User: Which surface of the target does this antibody Fv cover? The target is a carrier domain-containing protein from Actinomycetes, possibly just one domain of it.

Target sequence: MTTQTREDISSELLTFIRESFLAGDPEGELDADTPLLELGILNSLNTATLIAHLGERFGVHVPLMDVTATTFKSVRTLSEIVHESLSRK

Starting design: VH: QVQLVQSGAEVKKPGSSVKVSCKASGGTFSRSIISWVRQAPGQGLEYLGWIYPGLSRTKYNEKFKGRVTITADKSTSTAYMELSSLRSEDTAVYYCARDRDPYDESEEPTLYWGQGTMVTVSS VL: DVVMTQSPLSLPVTLGQPASISCRSSQSLLDPLLGTLLYWFQQRPGQSPRRLIYKISNRLSGVPDRFSGSGSGTDFTLKISRVEAEDVGVYYCMQTLDGIGTFGQGTKLEIK

In silico complex, binder last:
């Protein structure tokens, strides 16, 4: 896919997080601004799972200095980092 | 502005249940963590648990092992805490507290507190 | 389960003198992503508690600079450089490492 937008990335990340960490989120309440760290949706263990997914799906390797509370706060901040990384390639 | 108004005082018998309400105004209810904390007379603070209404995601203090249930009604912006199998040591003021709106990045992590609900358990 | 232990539990202080409150946790409060999850609360007589300090040392707006927090790992301290009459109340440390708050027992600060 040569035309992935930040919105496309956001939608894929939302789907991944719903399926992997929220049992599908059947009410569709997760959105791009949901505070993933504050709610314990992301923790040390499943953040590693998410980082692996970014590598496998998007070819994005999150630099160690970028694994922070700010960058992993929400799908919005994650999709911005992924999109920025892909745009520089 | 954020405001939390709790239901009125209750007198209960041992073995019964109590359900305290906490009506929120201001901010976005579905995107705020609502916590419940109690304080027995002359004693310290004790955390019961919290809910994130947007996902109905809850977490409970293991000390209460299934006696506490926290729920929320998004249509009325009201959180509820139900404590079952009441004992005299459950006599306390029960507070709800709302963390800052996580979508308001300019806000520091200030808690907003309800006025408290006195629950008295006596035979 | 994280246990929070405060000392002293009662702290009579002469007006204008410093006060120091210790808080010890049964395990490190450092989260790799969120930092050290240690907070200080003040409860004035007859009032709801309020948060004073978050993540060891960060004062909330409106908290006087005579309040300071320090510490690391399992040992934390709240200091008041010069106690004023309005500082009377009970002070609690709290941790949130496992997603649930655990308060210390509280330290009652009184003016002698």
């Amino acid at each position: 896919m040569t035309t992935q937008t930040r919105e496309d990335i956001s939608s894929e990340l939302l789907t991944f997080i719903r399926e992997s960490f929220l049992a599908g989120d059947p009410e569709g309440e997760l959105d791009a601004d949901t505070p993933l760290l504050e709610l314990g949706i992301l923790n040390s263990l499943n953040t590693a799972t998410l980082i692996a997914h970014l590598g496998e799906r998007f070819g994005v390797h999150v630099p160690l200095m970028d694994v922070t509370a700010t960058t992993f706060k929400s799908v919005r901040t994650l999709s911005e980092i992924v999109h920025e990384s892909l745009s520089r390639k | 502005q954020v405001q939390l108004v709790q239901s009125g005082a209750e007198v209960k018998k041992p073995g019964s249940s109590v359900k305290v309400s906490c009506k929120a105004s201001g901010g976005t209810f579905s995107r705020s963590i609502i916590s419940w904390v109690r304080q027995a007379p002359g004693q310290g603070l004790e955390y019961l648990g919290w809910i994130y209404p947007g996902l109905s995601r809850t977490k409970y203090n293991e000390k209460f092992k299934g006696r506490v249930t926290i729920t929320a009604d998004k249509s009325t912006s009201t959180a509820y805490m139900e404590l079952s199998s009441l004992r005299s040591e459950d006599t306390a003021v029960y507070y709800c507290a709302r963390d800052r709106d996580p979508y308001d990045e300019s806000e520091e992590p200030t808690l907003y507190w309800g006025q408290g609900t006195m629950v008295t358990v006596s035979s | 389960d994280v246990v929070m232990t405060q000392s002293p539990l009662s702290l009579p202080v002469t007006l204008g003198q410093p006060a120091s409150i210790s808080c010890r946790s049964s395990q490190s409060l450092l989260d790799p992503l969120l930092g050290t999850l240690l907070y200080w609360f003040q409860q004035r007589p007859g009032q709801s508690p309020r948060r004073l300090i978050y993540k060891i040392s960060n004062r909330l707006s409106g908290v006087p600079d005579r309040f300071s927090g320090s510490g690391s790992g399992t040992d934390f301290t709240l200091k008041i450089s010069r106690v004023e009459a309005e500082d009377v109340g009970v002070y609690y440390c709290m941790q949130t490492l496992d997603g649930i708050g655990t308060f210390g027992q509280g330290t009652k600060l009184e003016i002698k």

Reply: It covers a patch of loops and helices, with acidic Glu29, Asp31, Asp33 and Glu38 beside nonpolar Pro35, Leu37, Leu39 and Val67. The heavy chain lies along the stretch from Glu29 to Ile41, while CDR-L1 reaches Leu37, Thr47 and Val67. Target residues have no prefix; binder residues carry H: (heavy) or L: (light) and are numbered sequentially along each chain. All structures and binding effects here are computed predictions, with no experiments behind them.

User: What does H:R100H + H:E105Q do?

Reply: Computed binding stays about level, so the starting design is retained. In CDR-H3, H:Arg100 forms a salt bridge with Glu38, which histidine only grazes, and neither residue at H:105 has a lasting target contact. That bridge appears dispensable here, though the paired mutations cannot be judged separately.

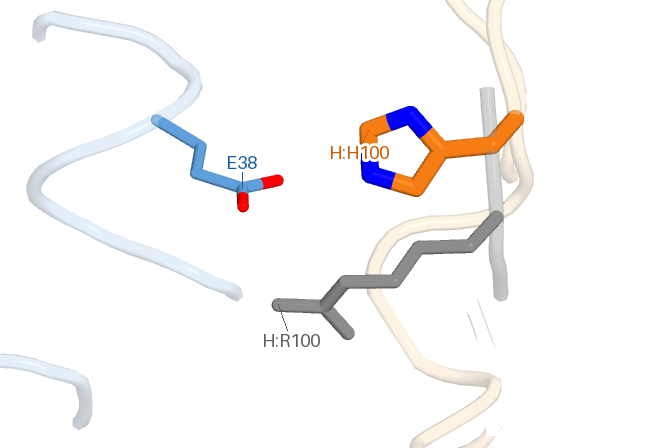
H:R100H beside Glu38, with the old side chain gray, the new one orange and the target blue. Each close-up shows one of several predicted models, with close polar atoms joined by dashes; the text counts only contacts that most of the models share.

User: And H:R31Q?

Reply: The calculation disfavors it. H:Arg31 in CDR-H1 pairs with Asp31, and neutral glutamine cannot form that salt bridge. The lost charge may be responsible, but this design has no reliably predicted placement to inspect.

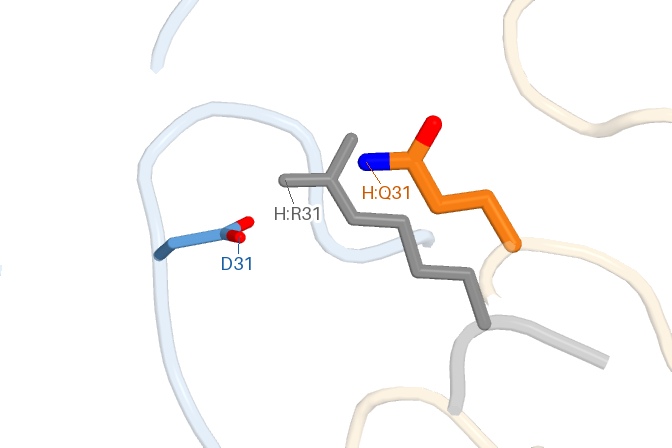
H:R31Q with target Asp31.

User: How about H:P102N?

Reply: Computed binding is essentially unchanged, and the mutation is not kept. Proline rests against Pro35, whereas asparagine finds no steady partner, and H:Tyr103 loses its hydrogen bond to Asp31. New contacts, H:Glu105 against Lys73 and a backbone hydrogen bond between L:Leu33 and Ala69, may compensate.

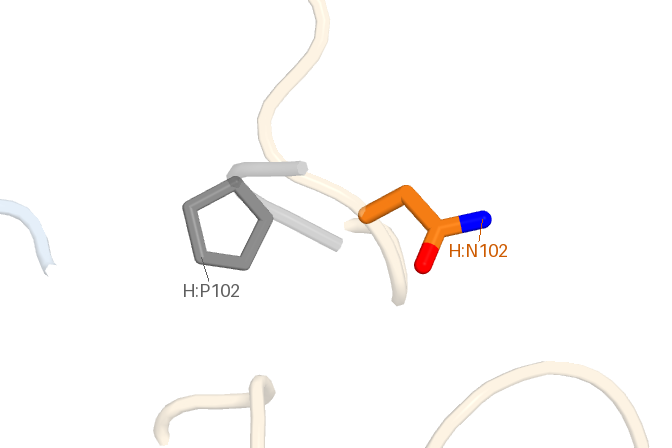
H:P102N, with the old binder overlaid on the new pose and no target residue near enough to draw.

User: What happens with H:E105Y?

Reply: Computed binding goes down. H:Glu105 has no stable target contact in the starting design, and the tyrosine version cannot be placed with confidence, so the contacts leave this result unexplained.

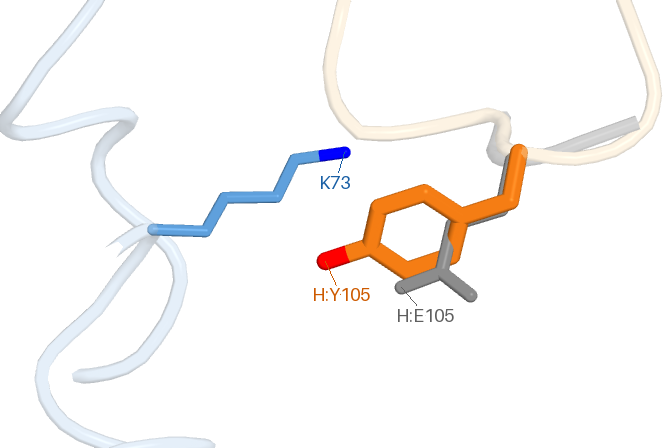
H:E105Y with target Lys73.

User: What about L:L33F?

Reply: It is favored by the calculation and becomes the best design so far. L:Leu33 in CDR-L1 touches Thr47 and Val67; phenylalanine spreads across Leu37, Val67, Thr68 and Ala69. The broad nonpolar ring probably covers this patch more fully, outweighing the lost contact between H:Trp50 and Leu39.

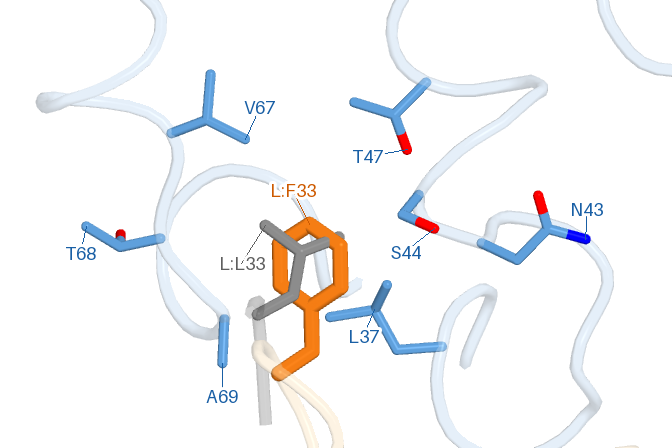
L:L33F among Leu37, Thr47, Val67, Thr68 and Ala69.

User: And adding H:G54K to that?

Reply: Computed binding goes up, so the best design so far now carries both mutations. H:Gly54 in CDR-H2 hardly reaches Glu29, but lysine lies against it and forms salt bridges with both Glu29 and Asp31. A flexible positive side chain plausibly suits this acidic loop. Nearby, H:Trp50 and H:Arg57 gain packing against Leu39, although H:Tyr103 lets go of Thr34.

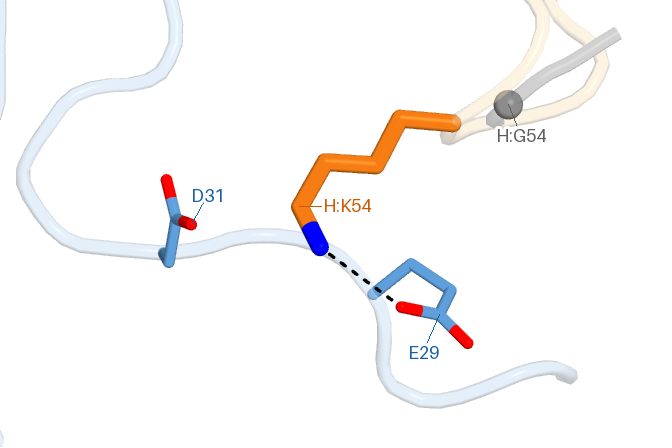
H:G54K with Glu29 and Asp31.

User: How does L:L34V fare?

Reply: Computed binding drops sharply. L:Leu34 contacts Leu37 and Glu38, while the shorter valine reaches only Leu37. H:Tyr103 also loses its contacts with Asp33 and Lys73, suggesting that the change unsettles CDR-H3 as well.

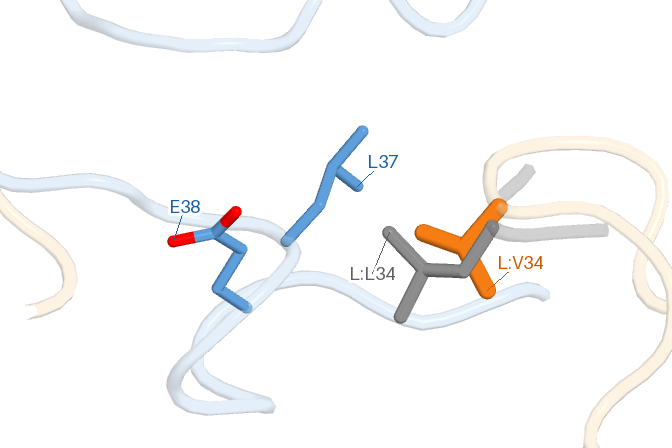
L:L34V beside Leu37 and Glu38.

User: What does L:F33K do?

Reply: The calculation strongly disfavors it. In the best design so far, L:Phe33 touches Leu37, Thr47, Val67, Thr68 and Ala69; lysine keeps only Leu37 and Val67. A narrow, charged chain seems a poor substitute for the ring, even with salt bridges gained elsewhere to Glu27 and Glu38.

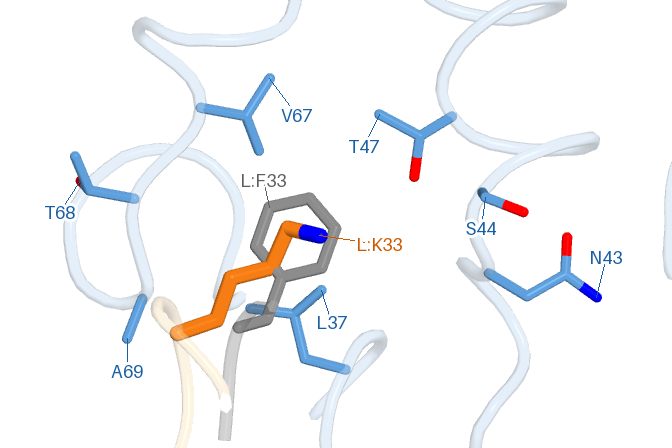
L:F33K among Leu37, Thr47, Val67, Thr68 and Ala69.

User: And H:Y52I + H:R57Y?

Reply: Computed binding falls steeply, and no dependable pose emerges. Beforehand, H:Tyr52 sits against Pro35 and Leu39, while H:Arg57 hydrogen-bonds to the backbone of Leu39 and Gly40 and leans on Leu39 and Ile41. Replacing both probably disrupts how CDR-H2 holds this segment, but neither mutation can be blamed individually.

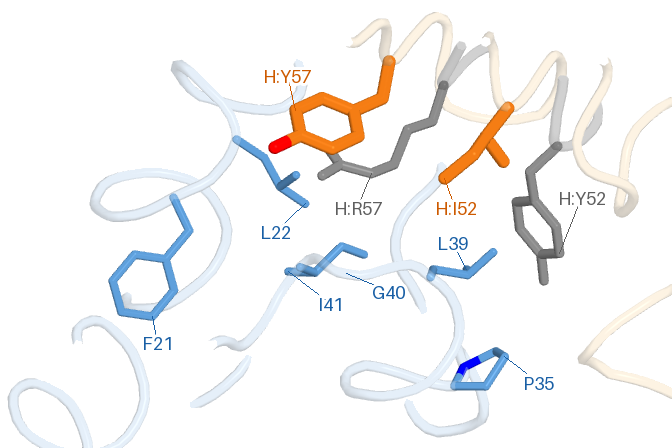
H:Y52I + H:R57Y near Pro35, Leu39, Gly40 and Ile41.

User: What about L:L34M?

Reply: This design is disfavored by the calculation. Methionine keeps the Leu37 contact but misses Glu38, and H:Tyr103 comes away from Lys73 and Ser74. Since valine and methionine are both nonpolar, leucine's particular shape probably matters.

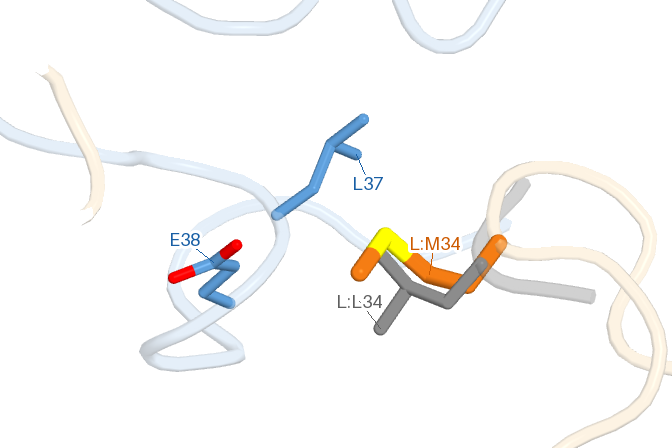
L:L34M beside Leu37 and Glu38.

User: How does H:R31Y + L:F33Y compare?

Reply: Computed binding goes far down. The first mutation removes the charge that pairs with Asp31, and the second adds a hydroxyl to the ring lying against Leu37 and Val67. Either could be costly, but they change together and yield no trustworthy pose.

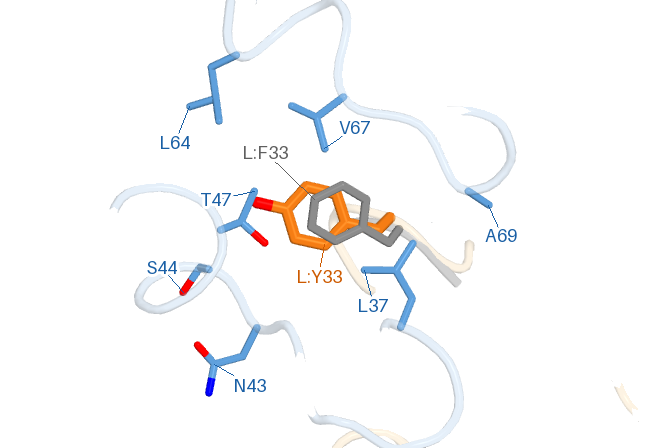
L:F33Y near Leu37, Thr47, Leu64, Val67 and Ala69.

User: And H:K54R?

Reply: It lowers computed binding. Arginine preserves the salt bridges to Glu29 and Asp31 and adds a hydrogen bond to the Glu29 backbone. However, H:Trp50 and H:Arg57 lose their packing against Leu39, and H:Tyr52 leaves Pro35. The bulkier tip may shift CDR-H2, sacrificing nonpolar fit for extra polar contacts.

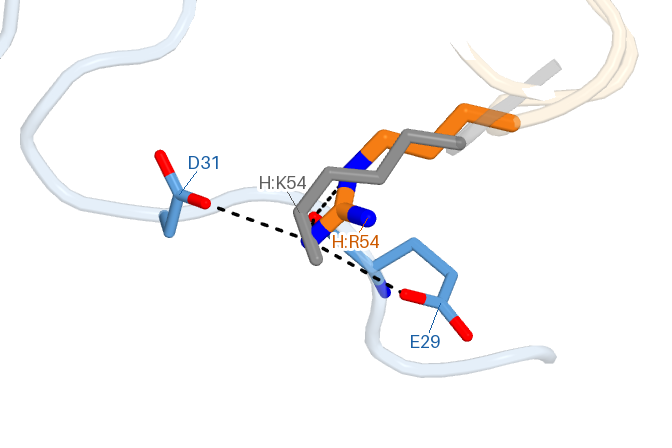
H:K54R with Glu29 and Asp31.

User: What happens with L:F33T?

Reply: It is heavily disfavored by the calculation. Threonine still touches Leu37, Val67 and Thr68 and makes a backbone hydrogen bond with Ala69, but the ring's packing against Thr47 and Ala69 disappears. CDR-H3 loses contacts too. Threonine is probably too small and polar for this patch.

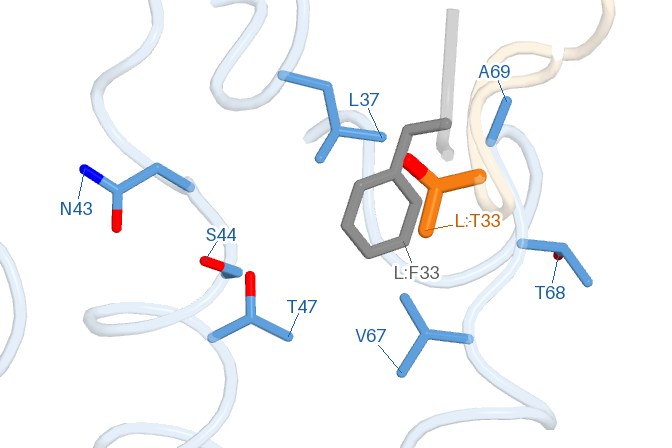
L:F33T among Leu37, Thr47, Val67, Thr68 and Ala69.

User: How about H:Y103W?

Reply: Computed binding declines. H:Tyr103 hydrogen-bonds to Asp33, makes a backbone hydrogen bond with Lys73, and nestles against both and Ser74. Tryptophan retains only packing against Lys73, perhaps because it is bulkier and lacks the hydroxyl.

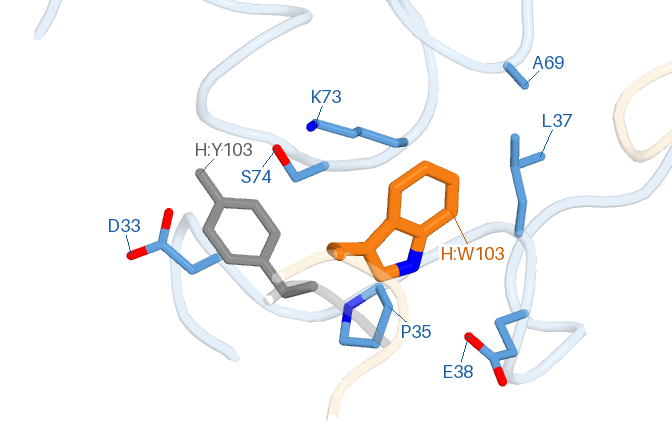
H:Y103W near Asp33, Pro35, Lys73 and Ser74.

User: And H:R57N?

Reply: Computed binding goes down by a large margin. Asparagine merely brushes Leu39 and Ile41, giving up arginine's packing there and its hydrogen bonds to the Leu39 and Gly40 backbone. Asparagine can donate hydrogen bonds too, but it apparently lacks the reach.

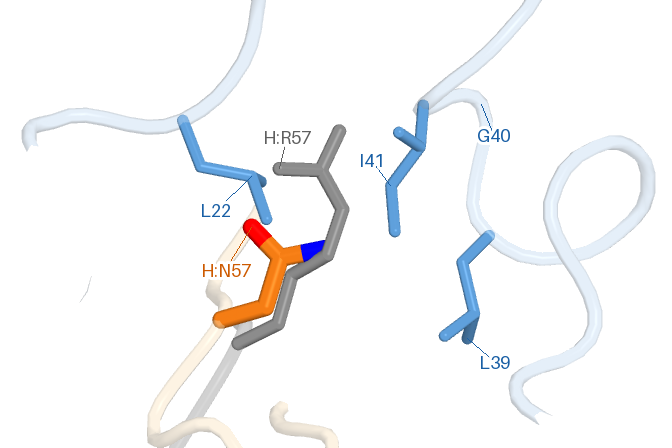
H:R57N with Leu22, Leu39, Gly40 and Ile41.

User: What does H:Y52F + H:P102L do?

Reply: The calculation favors the pair, making this the best design so far. H:Phe52 keeps Leu39 but releases Pro35, while H:Leu102 contacts Pro35 and Leu39 where proline touches Pro35 and Glu38. H:Arg100 gains a salt bridge to Glu38, H:Tyr103 switches a hydrogen bond from Asp33 to Asp31, and H:Arg31 loses its bridge to Asp31. A more hydrophobic enclosure for Leu39 may explain the gain, though neither mutation is tested alone.

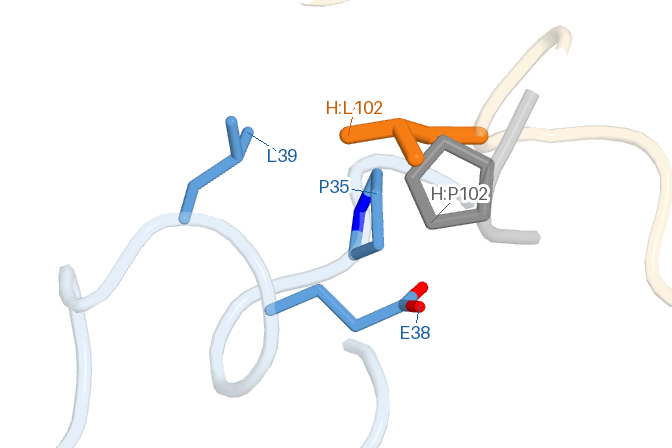
H:P102L beside Pro35, Glu38 and Leu39.

User: From there, what about H:F52L?

Reply: Computed binding is much lower. Leucine still touches Leu39, but H:Leu102 loses Pro35 and H:Tyr103 loses Asp31. The aromatic ring may help hold CDR-H3 in position against the target.

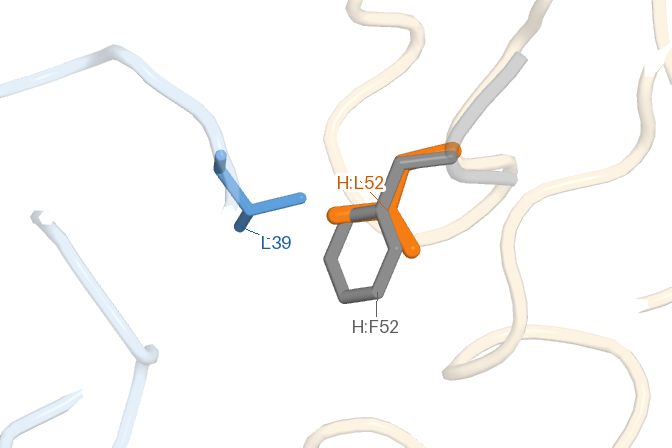
H:F52L with target Leu39.

User: And H:F52I?

Reply: The calculation strongly disfavors this one too. Isoleucine maintains the Leu39 contact, yet H:Ile33 parts from Leu39, H:Leu102 leaves Pro35, and H:Tyr103 loses its hydrogen bond to Asp31. A branched aliphatic side chain seems unable to support its neighbors as a flat ring does.

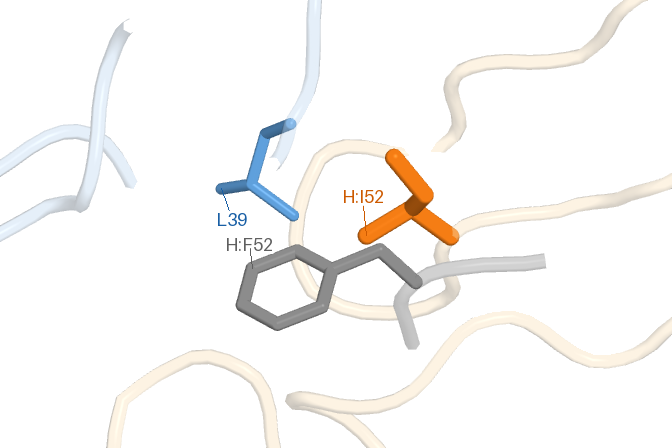
H:F52I with target Leu39.

User: Which design is best overall?

Reply: It is the one carrying L:L33F + H:G54K + H:Y52F + H:P102L. Its computed binding is far above the starting design's, and its interface is predicted with confidence.

Final design: VH: QVQLVQSGAEVKKPGSSVKVSCKASGGTFSRSIISWVRQAPGQGLEYLGWIFPKLSRTKYNEKFKGRVTITADKSTSTAYMELSSLRSEDTAVYYCARDRDLYDESEEPTLYWGQGTMVTVSS VL: DVVMTQSPLSLPVTLGQPASISCRSSQSLLDPFLGTLLYWFQQRPGQSPRRLIYKISNRLSGVPDRFSGSGSGTDFTLKISRVEAEDVGVYYCMQTLDGIGTFGQGTKLEIK

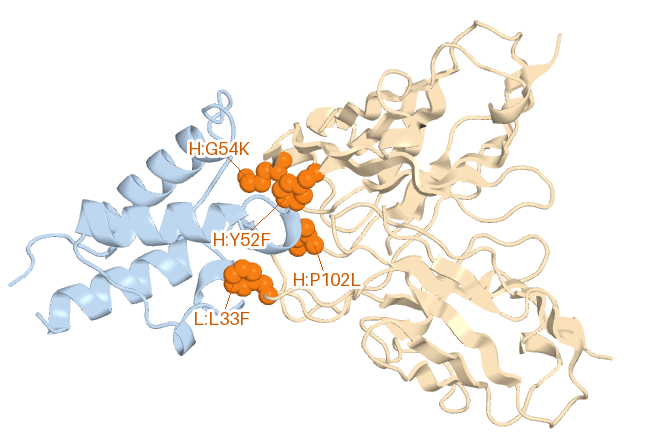
The final complex, with the target pale blue, the binder pale orange and side chains that differ from the start as orange spheres.

User: So what does this target want from a binder?

Reply: The predictions favor well-fitted nonpolar packing with polar contacts alongside. On the light chain, that means phenylalanine at L:33 across Leu37, Thr47 and Val67 to Ala69, with leucine at L:34. Around Leu39 and Pro35, they favor an aromatic ring at H:52, best seen as phenylalanine combined with leucine at H:102. The preferred polar partners are lysine at H:54 for Glu29 and Asp31, arginine at H:57 for the Leu39 and Gly40 backbone, and tyrosine at H:103 for the loop from Asp31 to Pro35. H:Arg31 and H:Glu105 also look worth keeping, although only the latter forms a salt bridge in the final model, with Lys73.

The predictions argue against lysine or threonine at L:33, valine or methionine at L:34, aliphatic residues at H:52 and a short side chain at H:57. Even similar but larger residues, arginine at H:54 or tryptophan at H:103, lower computed binding, so shape appears to matter here as well as chemical class.